Substitutions in a nanobody against nicotinamide-nucleotide adenylyltransferase

The starting design was a 113-residue nanobody, modelled with its CDR2 lying against a largely helical patch of nicotinamide-nucleotide adenylyltransferase from Thermoproteota. All structures and binding outcomes here were predicted by a computer model, not measured.

Target: MVRRTLFFGRFQPFHLGHLMVVKWALEERKYDEIVIMVGMASESHTPRNPFTAGERIWMIREALREAGIDLSRIITATLPTMEVHVGAAHYVLTHVPPVESIITRNPVIARVFREAGIKVEKPPAFNRNELRGEHIRRLIAAGGAWEHLVPPAVVRIIREIDGVARIREITTED

Starting nanobody: DVQLQASGGGSVQAGGSLRLSCVASQNVSEFYELGWYRQVPGSQRERVALIYLNLTMVAGSVEGRFTISRDNAKNSIYLQMNNLKPEDSAVYYCRAQDGGDYWGQGTQVTVSS

Structure prediction before any mutation:
């Protein structure tokens, strides 16, 4: 039986903390496959969700390829919303192949999925003060140093799509 | 060809500390991944600590007790092991990756109760 886990997030953008969680799941926890589900997939070009779901999937796959991870072990999925409530675990699970667990440090998500009978894997924390999507987006908007917080492939993609200008424009709009 | 030389193993009582060292034949900053693994006879090697780019991670079984670091000036990778337990007894191997995959010869750690 294939051992598969779920890693659910917005990935705005995919950063080094996210990448380390993937490596932990595949290399320490020994899952055969990981489903990386992009939430709020229908939203883009907003301050909280500047990148499209397609751009985020591209960032994820290129970052993992660059890290030497076999992409045949990576399943990407999308969810239009991010809402997590009593019924939400079953709704989320209809969008993915069967998983034995979910990876999260969020206590609400953890409780909801445990009540649905899904094992919760709590990953190590990775520099939580700096490795947060909101912090990285603020640095980009302010002209601060952000490139060291994301995989090199993500830097290249953000530059290729003119993502810095996009974030500054959508953040400074009235 | 990259050479890794591991040292610092030995015997220690439970609760004690050891520091493992691994010296590389080229600059350790050139590797995107550095790690320490351990193996008990009859088992697979398990990763106990990792540096990927600028981030570190340790296995859950050693969290709070083991720390991985590097010293670019000395071309060295370290594993600081505190509050050692008999379960930590194993041969410890350092590993480096730059597209190639390189392993040290191993150093024995033995923890007595």
């Amino acid at each position: 039986m294939v051992r598969r886990t779920l890693f659910f997030g917005r990935f705005q953008p995919f950063h080094l903390g996210h990448l380390m969680v993937v490596k932990w799941a595949l290399e320490e926890r020994k899952y055969d496959e990981i489903v990386i589900m992009v939430g709020m997939a229908s939203e883009s070009h907003t301050p909280r969700n500047p990148f499209t779901a397609g751009e985020r999937i591209w960032m994820i796959r290129e970052a993992l390829r660059e890290a030497g991870i076999d992409l045949s072990r990576i399943i990407t999925a999308t969810l239009p919303t991010m809402e997590v409530h009593v019924g939400a675990a079953h709704y989320v699970l209809t969008h993915v192949p069967p998983v034995e667990s979910i990876i999260t440090r969020n206590p609400v998500i953890a409780r909801v999925f445990r009540e649905a009978g899904i094992k919760v894997e709590k990953p190590p924390a990775f520099n939580r003060n700096e490795l947060r999507g909101e912090h990285i987006r603020r640095l980009i908007a302010a002209g601060g140093a952000w490139e060291h917080l994301v995989p090199p492939a993500v830097v290249r993609i953000i530059r290729e799509i003119d993502g810095v200008a996009r974030i500054r424009e959508i953040t400074t709009e009235d | 060809d990259v050479q890794l030389q591991a040292s610092g193993g030995g015997s220690v009582q439970a609760g004690g500390s050891l520091r493992l060292s691994c010296v590389a034949s080229q600059n350790v900053s050139e590797f995107y991944e550095l790690g320490w693994y351990r193996q008990v006879p009859g088992s697979q090697r398990e990763r106990v600590a990792l540096i990927y780019l600028n981030l570190t991670m340790v296995a859950g079984s050693v969290e709070g007790r083991f720390t991985i670091s590097r010293d670019n000036a000395k071309n060295s990778i370290y594993l600081q092991m505190n509050n050692l337990k008999p379960e930590d007894s194993a041969v410890y191997y350092c590993r480096a990756q730059d597209g190639g995959d390189y392993w040290g010869q191993g150093t024995q750690v033995t923890v007595s109760s």

Residues are numbered sequentially along each chain, not by an antibody scheme. The binder's Y52, L55 and M57 covered a mostly hydrophobic surface that included target L16, L19, M20, W24 and F126, while binder L53 rested on target P152. Nearby, binder E33 and R47 formed salt bridges with target K23 and E27, respectively, though each also sat near a like charge. The backbone of binder G60 hydrogen-bonded to target E28. Each new design was built on, and compared with, the best so far, called the template.

The first design, T56I+V58N, brought a predicted gain and became the template. Old and new side chains alike only grazed the target, position 56 at its M20 and F126 and position 58 at its E28. The benefit may have been indirect: binder R47 left the repulsive neighborhood of target K23 and added a salt bridge to target E28, while binder Y32 settled against target E66. Less favorably, binder Y52 lost contact with K23, and binder R95 drew near that positive charge.

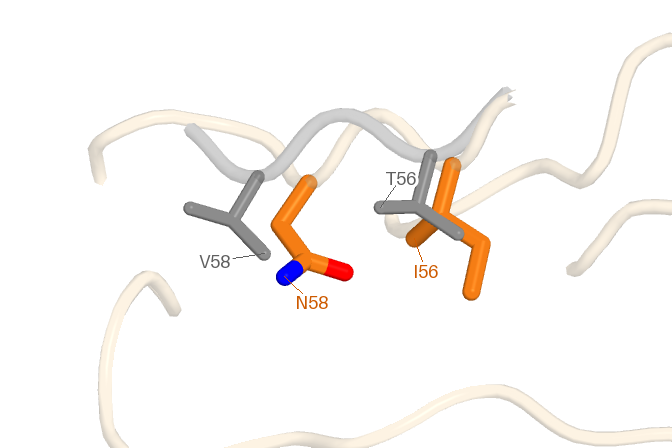
T56I+V58N, with old side chains gray and new ones orange; target residues, blue in the close-ups, are too distant to appear here. In every panel, a dashed line is a polar contact in that particular model; the discussion ignores those that don't recur across predictions.

Y32H+Y52W was far inferior by the score. In the template, Y32 leaned on target E66, and Y52 nestled among target L16, L19, M20 and A67. The model could not place the variant reliably. Tryptophan may have been too bulky for that spot, though the histidine could also have been responsible.

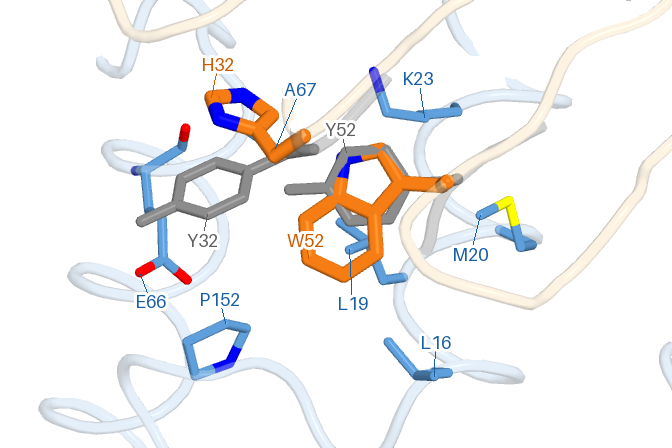
Y32H+Y52W beside target L16, L19, M20, E66 and A67.

With Y52F+Q97L, the nanobody was much less likely to bind, by the model, and no dependable structure emerged. Binder Q97 had touched target A67 and hydrogen-bonded to the backbone of target E66, a bond that a leucine side chain cannot make. Phenylalanine kept the ring at 52 but dropped its hydroxyl. Either missing polar group might have mattered.

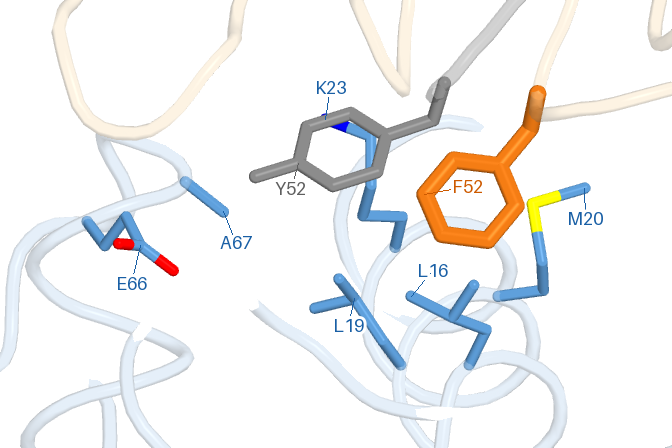
Y52F among target L16, L19, M20 and A67.

The single substitution I56L produced a large predicted loss and left the binding mode uncertain. Binder I56 had only brushed target M20 and F126, so contacts did not explain this. Isoleucine, like the original threonine, branches next to the backbone, and that shape may have helped hold CDR2 in position.

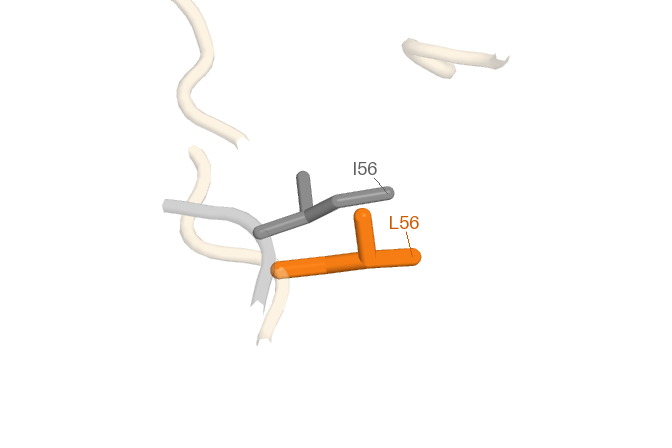
I56L, with no target residue near enough to draw.

Y32R+M57T was predicted to destabilize the complex severely. Binder R32 kept the contact with target E66 and added a hydrogen bond to its backbone. But where M57 had reached target M20, K23, W24 and F126, the shorter threonine reached only F126, a plausible source of the damage. Binder Q97 also lost its hold on target E66 and A67, and binder R47 its packing against target E27.

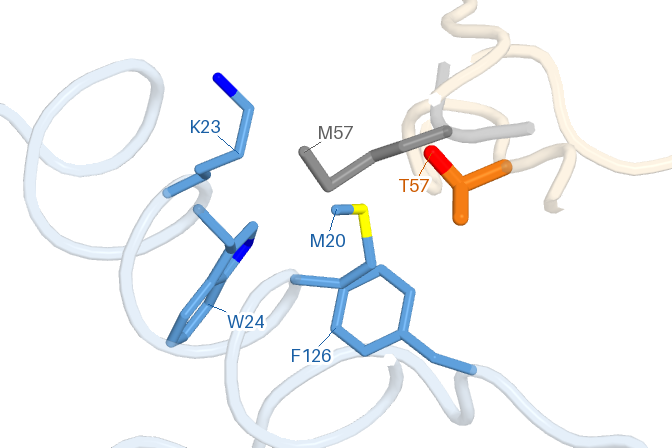
M57T with target M20, K23, W24 and F126.

Next came N54Q+N58D, a steep predicted loss with no trustworthy placement. Both asparagines had been peripheral, N54 near target L16 and H148, and N58 near target E28. An aspartate at 58 might have been repelled by that glutamate, although its effect could not be separated from that of the longer glutamine.

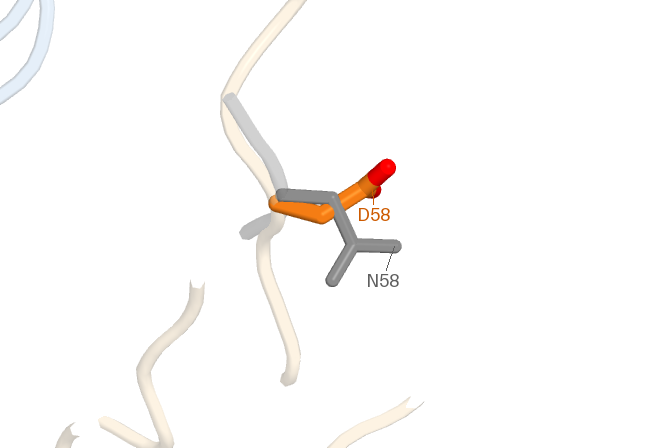
N58D laid onto the template's pose, with no target residue close enough to show.

By the score, Y32I+Q97A was inferior to the template. Isoleucine still lay against target E66, but alanine gave up glutamine's bond to the E66 backbone and its contact with target A67. Binder R47 also packed less against target E27, while binder Y52 regained target K23. Losing the glutamine anchor seemed a likely cost.

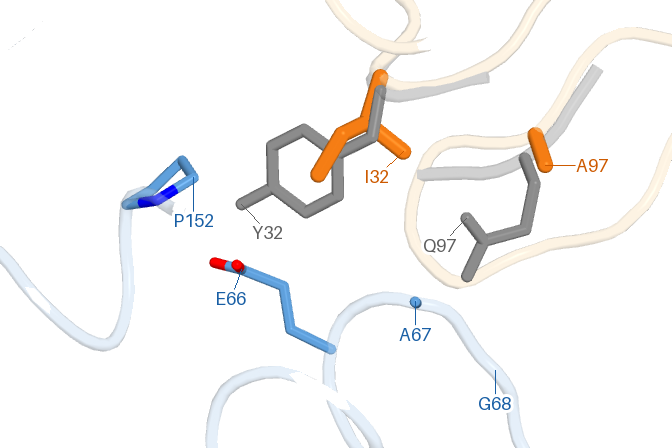
Y32I+Q97A near target E66, A67, G68 and P152.

Y52S+R95P made binding far less likely, by the model, which found no convincing arrangement for the pair. Removing binder R95 could have eased repulsion from target K23, but proline may have distorted the base of CDR3. Serine, meanwhile, was probably too small and polar to replace a ring that had covered target L16, L19, M20 and A67.

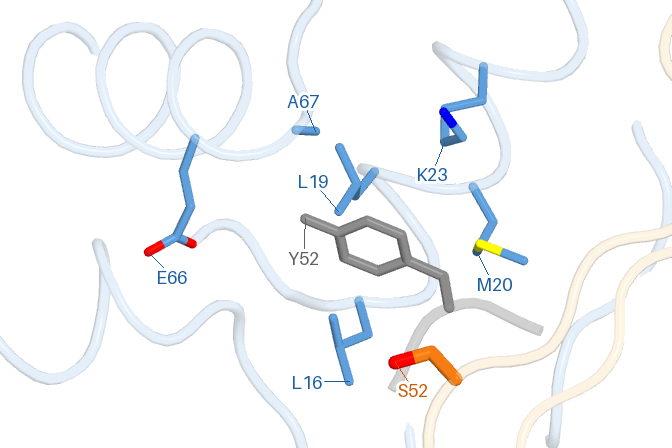
Y52S laid onto the template's pose, facing target L16, L19, M20 and A67.

L55V was predicted to stabilize the complex and was carried forward. Valine preserved leucine's contacts with target L16 and M20 and exchanged target L131 for F126, while binder L50 eased away from M20. Because this substitution came alone, the credit was its own: a compact, branched hydrophobic side chain apparently fitted better here.

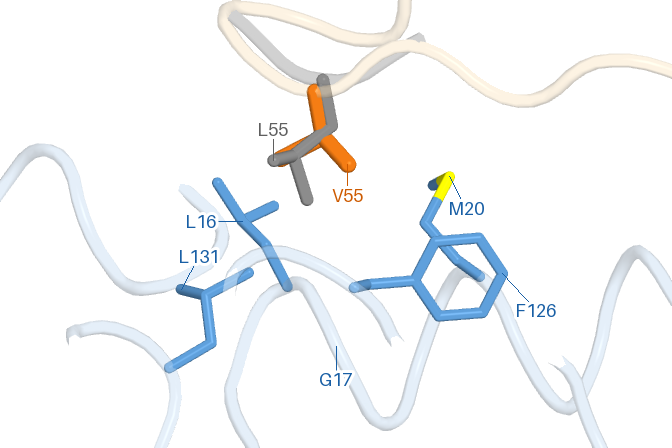
L55V with target L16, M20, F126 and L131.

N54T+D98G delivered a large predicted gain, and both substitutions joined the template. The contacts offered little explanation. Binder N54, by now hydrogen-bonded to the backbone of target H148, gave way to a threonine that merely skimmed target L16, N127 and H148. Neither residue at 98 engaged the target consistently. Binder Y32 did gain a contact with target P152, so the loops may have settled more favorably.

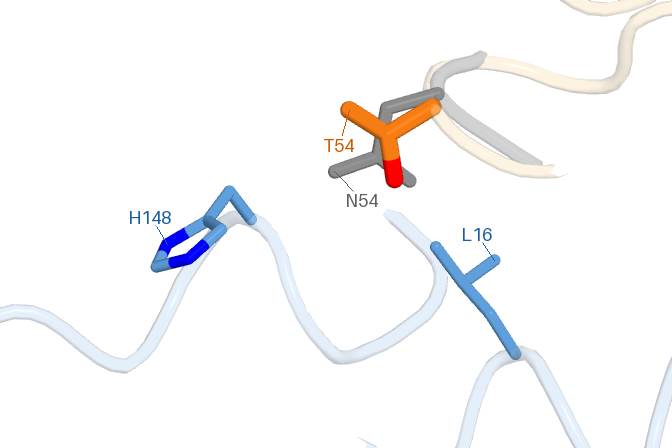
N54T beside target L16 and H148.

The model rated Y52L+Q97L less likely to bind. Binder L52 kept target L16 and M20 and picked up K23, but let go of L19 and A67. Binder L97 touched target A67 without the hydrogen bond to E66. The nanobody shifted, its Y32 moving from target E66 to L16 and L19, and its L53 leaving target P152. Hydrophobic contact alone seemed insufficient to preserve the template's orientation.

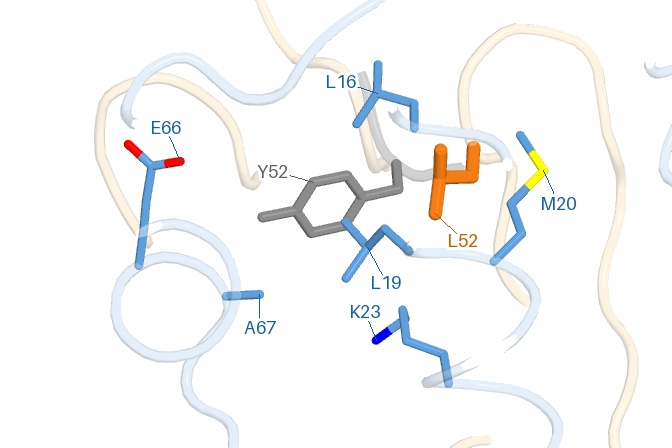
Y52L among target L16, L19, M20, K23 and A67.

For L50N+N58H, the predicted loss was large. Binder L50 had lightly touched target M20, K23 and E27, whereas asparagine made no lasting contact. Position 58 stayed at the fringe of target E28. Binder M57 lost target K23, and binder Y37 gained a hydrogen bond to target E27. These modest changes did not account for so large an effect.

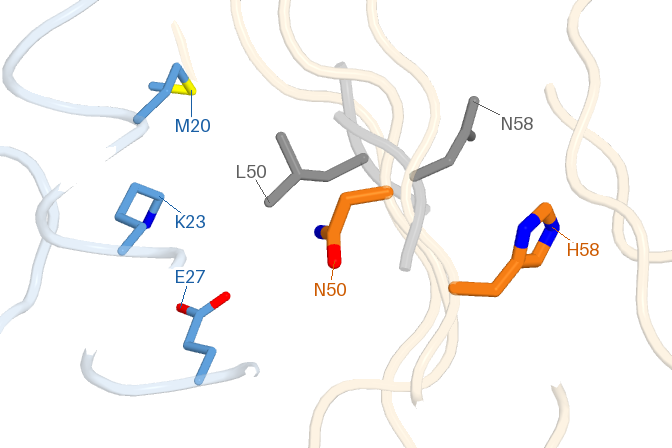
L50N+N58H with target M20, K23 and E27.

Y32E+L50Y proved greatly inferior by the score. Glutamate at 32 lost tyrosine's contacts with target E66 and P152, perhaps repelled by E66. The new Y50 pressed against target M20 and K23 but may have crowded its neighbors: binder Y52 and L53 both came off target L16, and binder M57 came off K23.

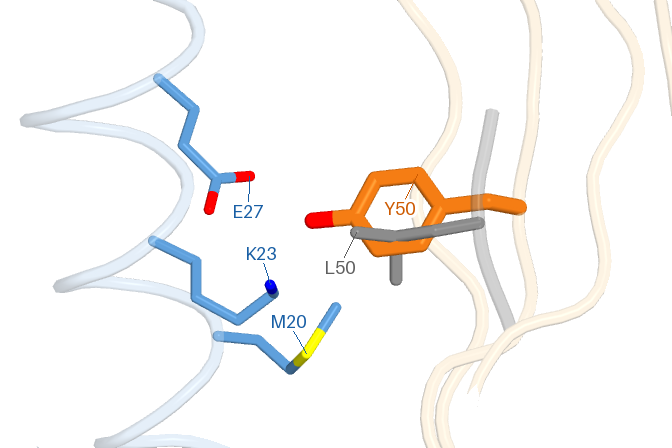
L50Y facing target M20, K23 and E27.

Y32W+L53Y was predicted to destabilize the complex sharply, and its geometry remained unresolved. In the template, Y32 had touched target E66 and P152, and L53 had touched target L16 and P152. Enlarging both side chains around the same proline may have overfilled the space.

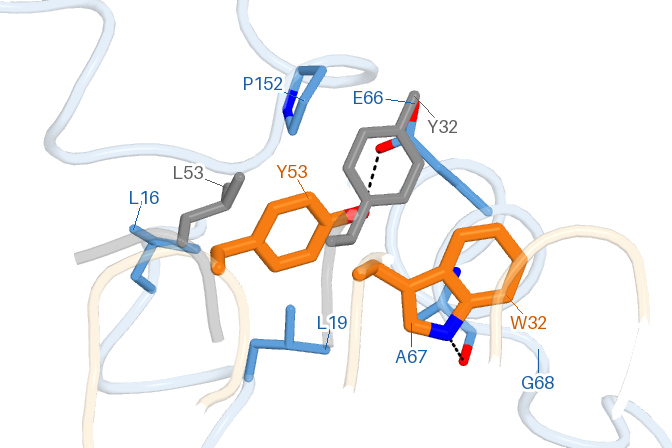
Y32W+L53Y near target L16, L19, E66 and P152.

I56P+A59R gave a heavy predicted loss, with no reliable complex to inspect. Binder I56 had made only glancing contact with target F126, as had binder A59 with target E28. Arginine could in principle have paired with that glutamate, but proline removes a backbone hydrogen-bond donor and may have disrupted the shape of CDR2.

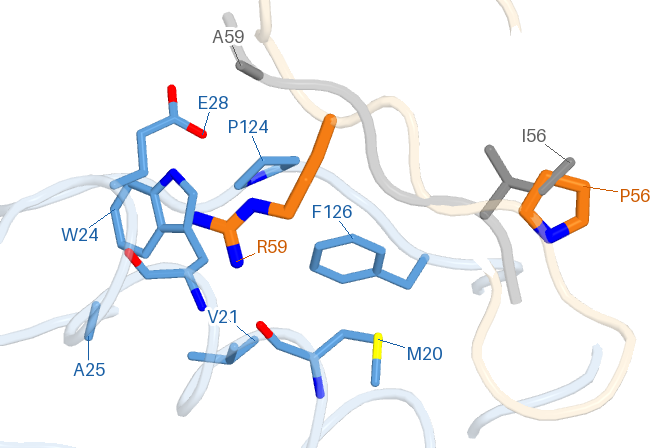
I56P+A59R laid onto the template's pose, near target M20, W24, E28 and F126.

The best design overall carried N54T+L55V+T56I+V58N+D98G. It was far superior to the start by the score, and its interface was modelled with confidence.

Final nanobody: DVQLQASGGGSVQAGGSLRLSCVASQNVSEFYELGWYRQVPGSQRERVALIYLTVIMNAGSVEGRFTISRDNAKNSIYLQMNNLKPEDSAVYYCRAQGGGDYWGQGTQVTVSS

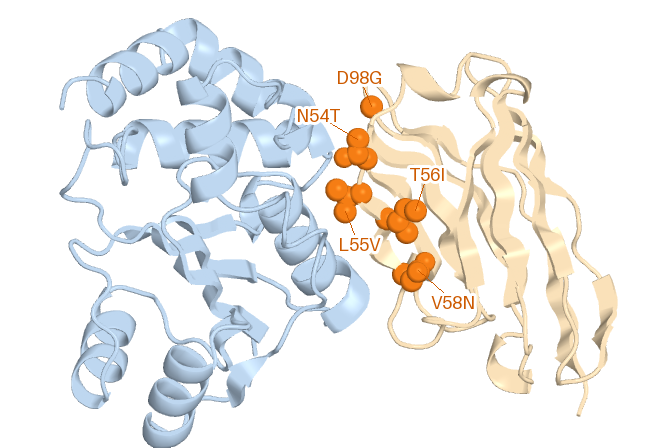
The final complex, with the target pale blue, the binder pale orange and the side chains that differ from the start as orange spheres.

Against this target, the predictions favored a closely fitted hydrophobic CDR2: tyrosine at binder position 52, leucine at 53, a compact valine at 55 and a long methionine at 57, together covering target L16, L19, M20, W24, F126 and P152. Around that core, they favored keeping binder E33 paired with target K23, binder R47 with target E27 and E28, binder Y32 against target E66 and P152, and binder Q97 bonded to the E66 backbone. Binder positions with little direct contact counted too, with isoleucine clearly preferred to leucine at 56, and T54 and G98 favored as a pair.

The predictions argued against shrinking binder positions 52 or 57, adding bulky rings at 50 or 53, removing the hydrogen bond at 97, placing acidic residues beside target E28 or E66, and introducing proline at 56 or 95. Each of those warnings came from paired substitutions, so each remains an inference.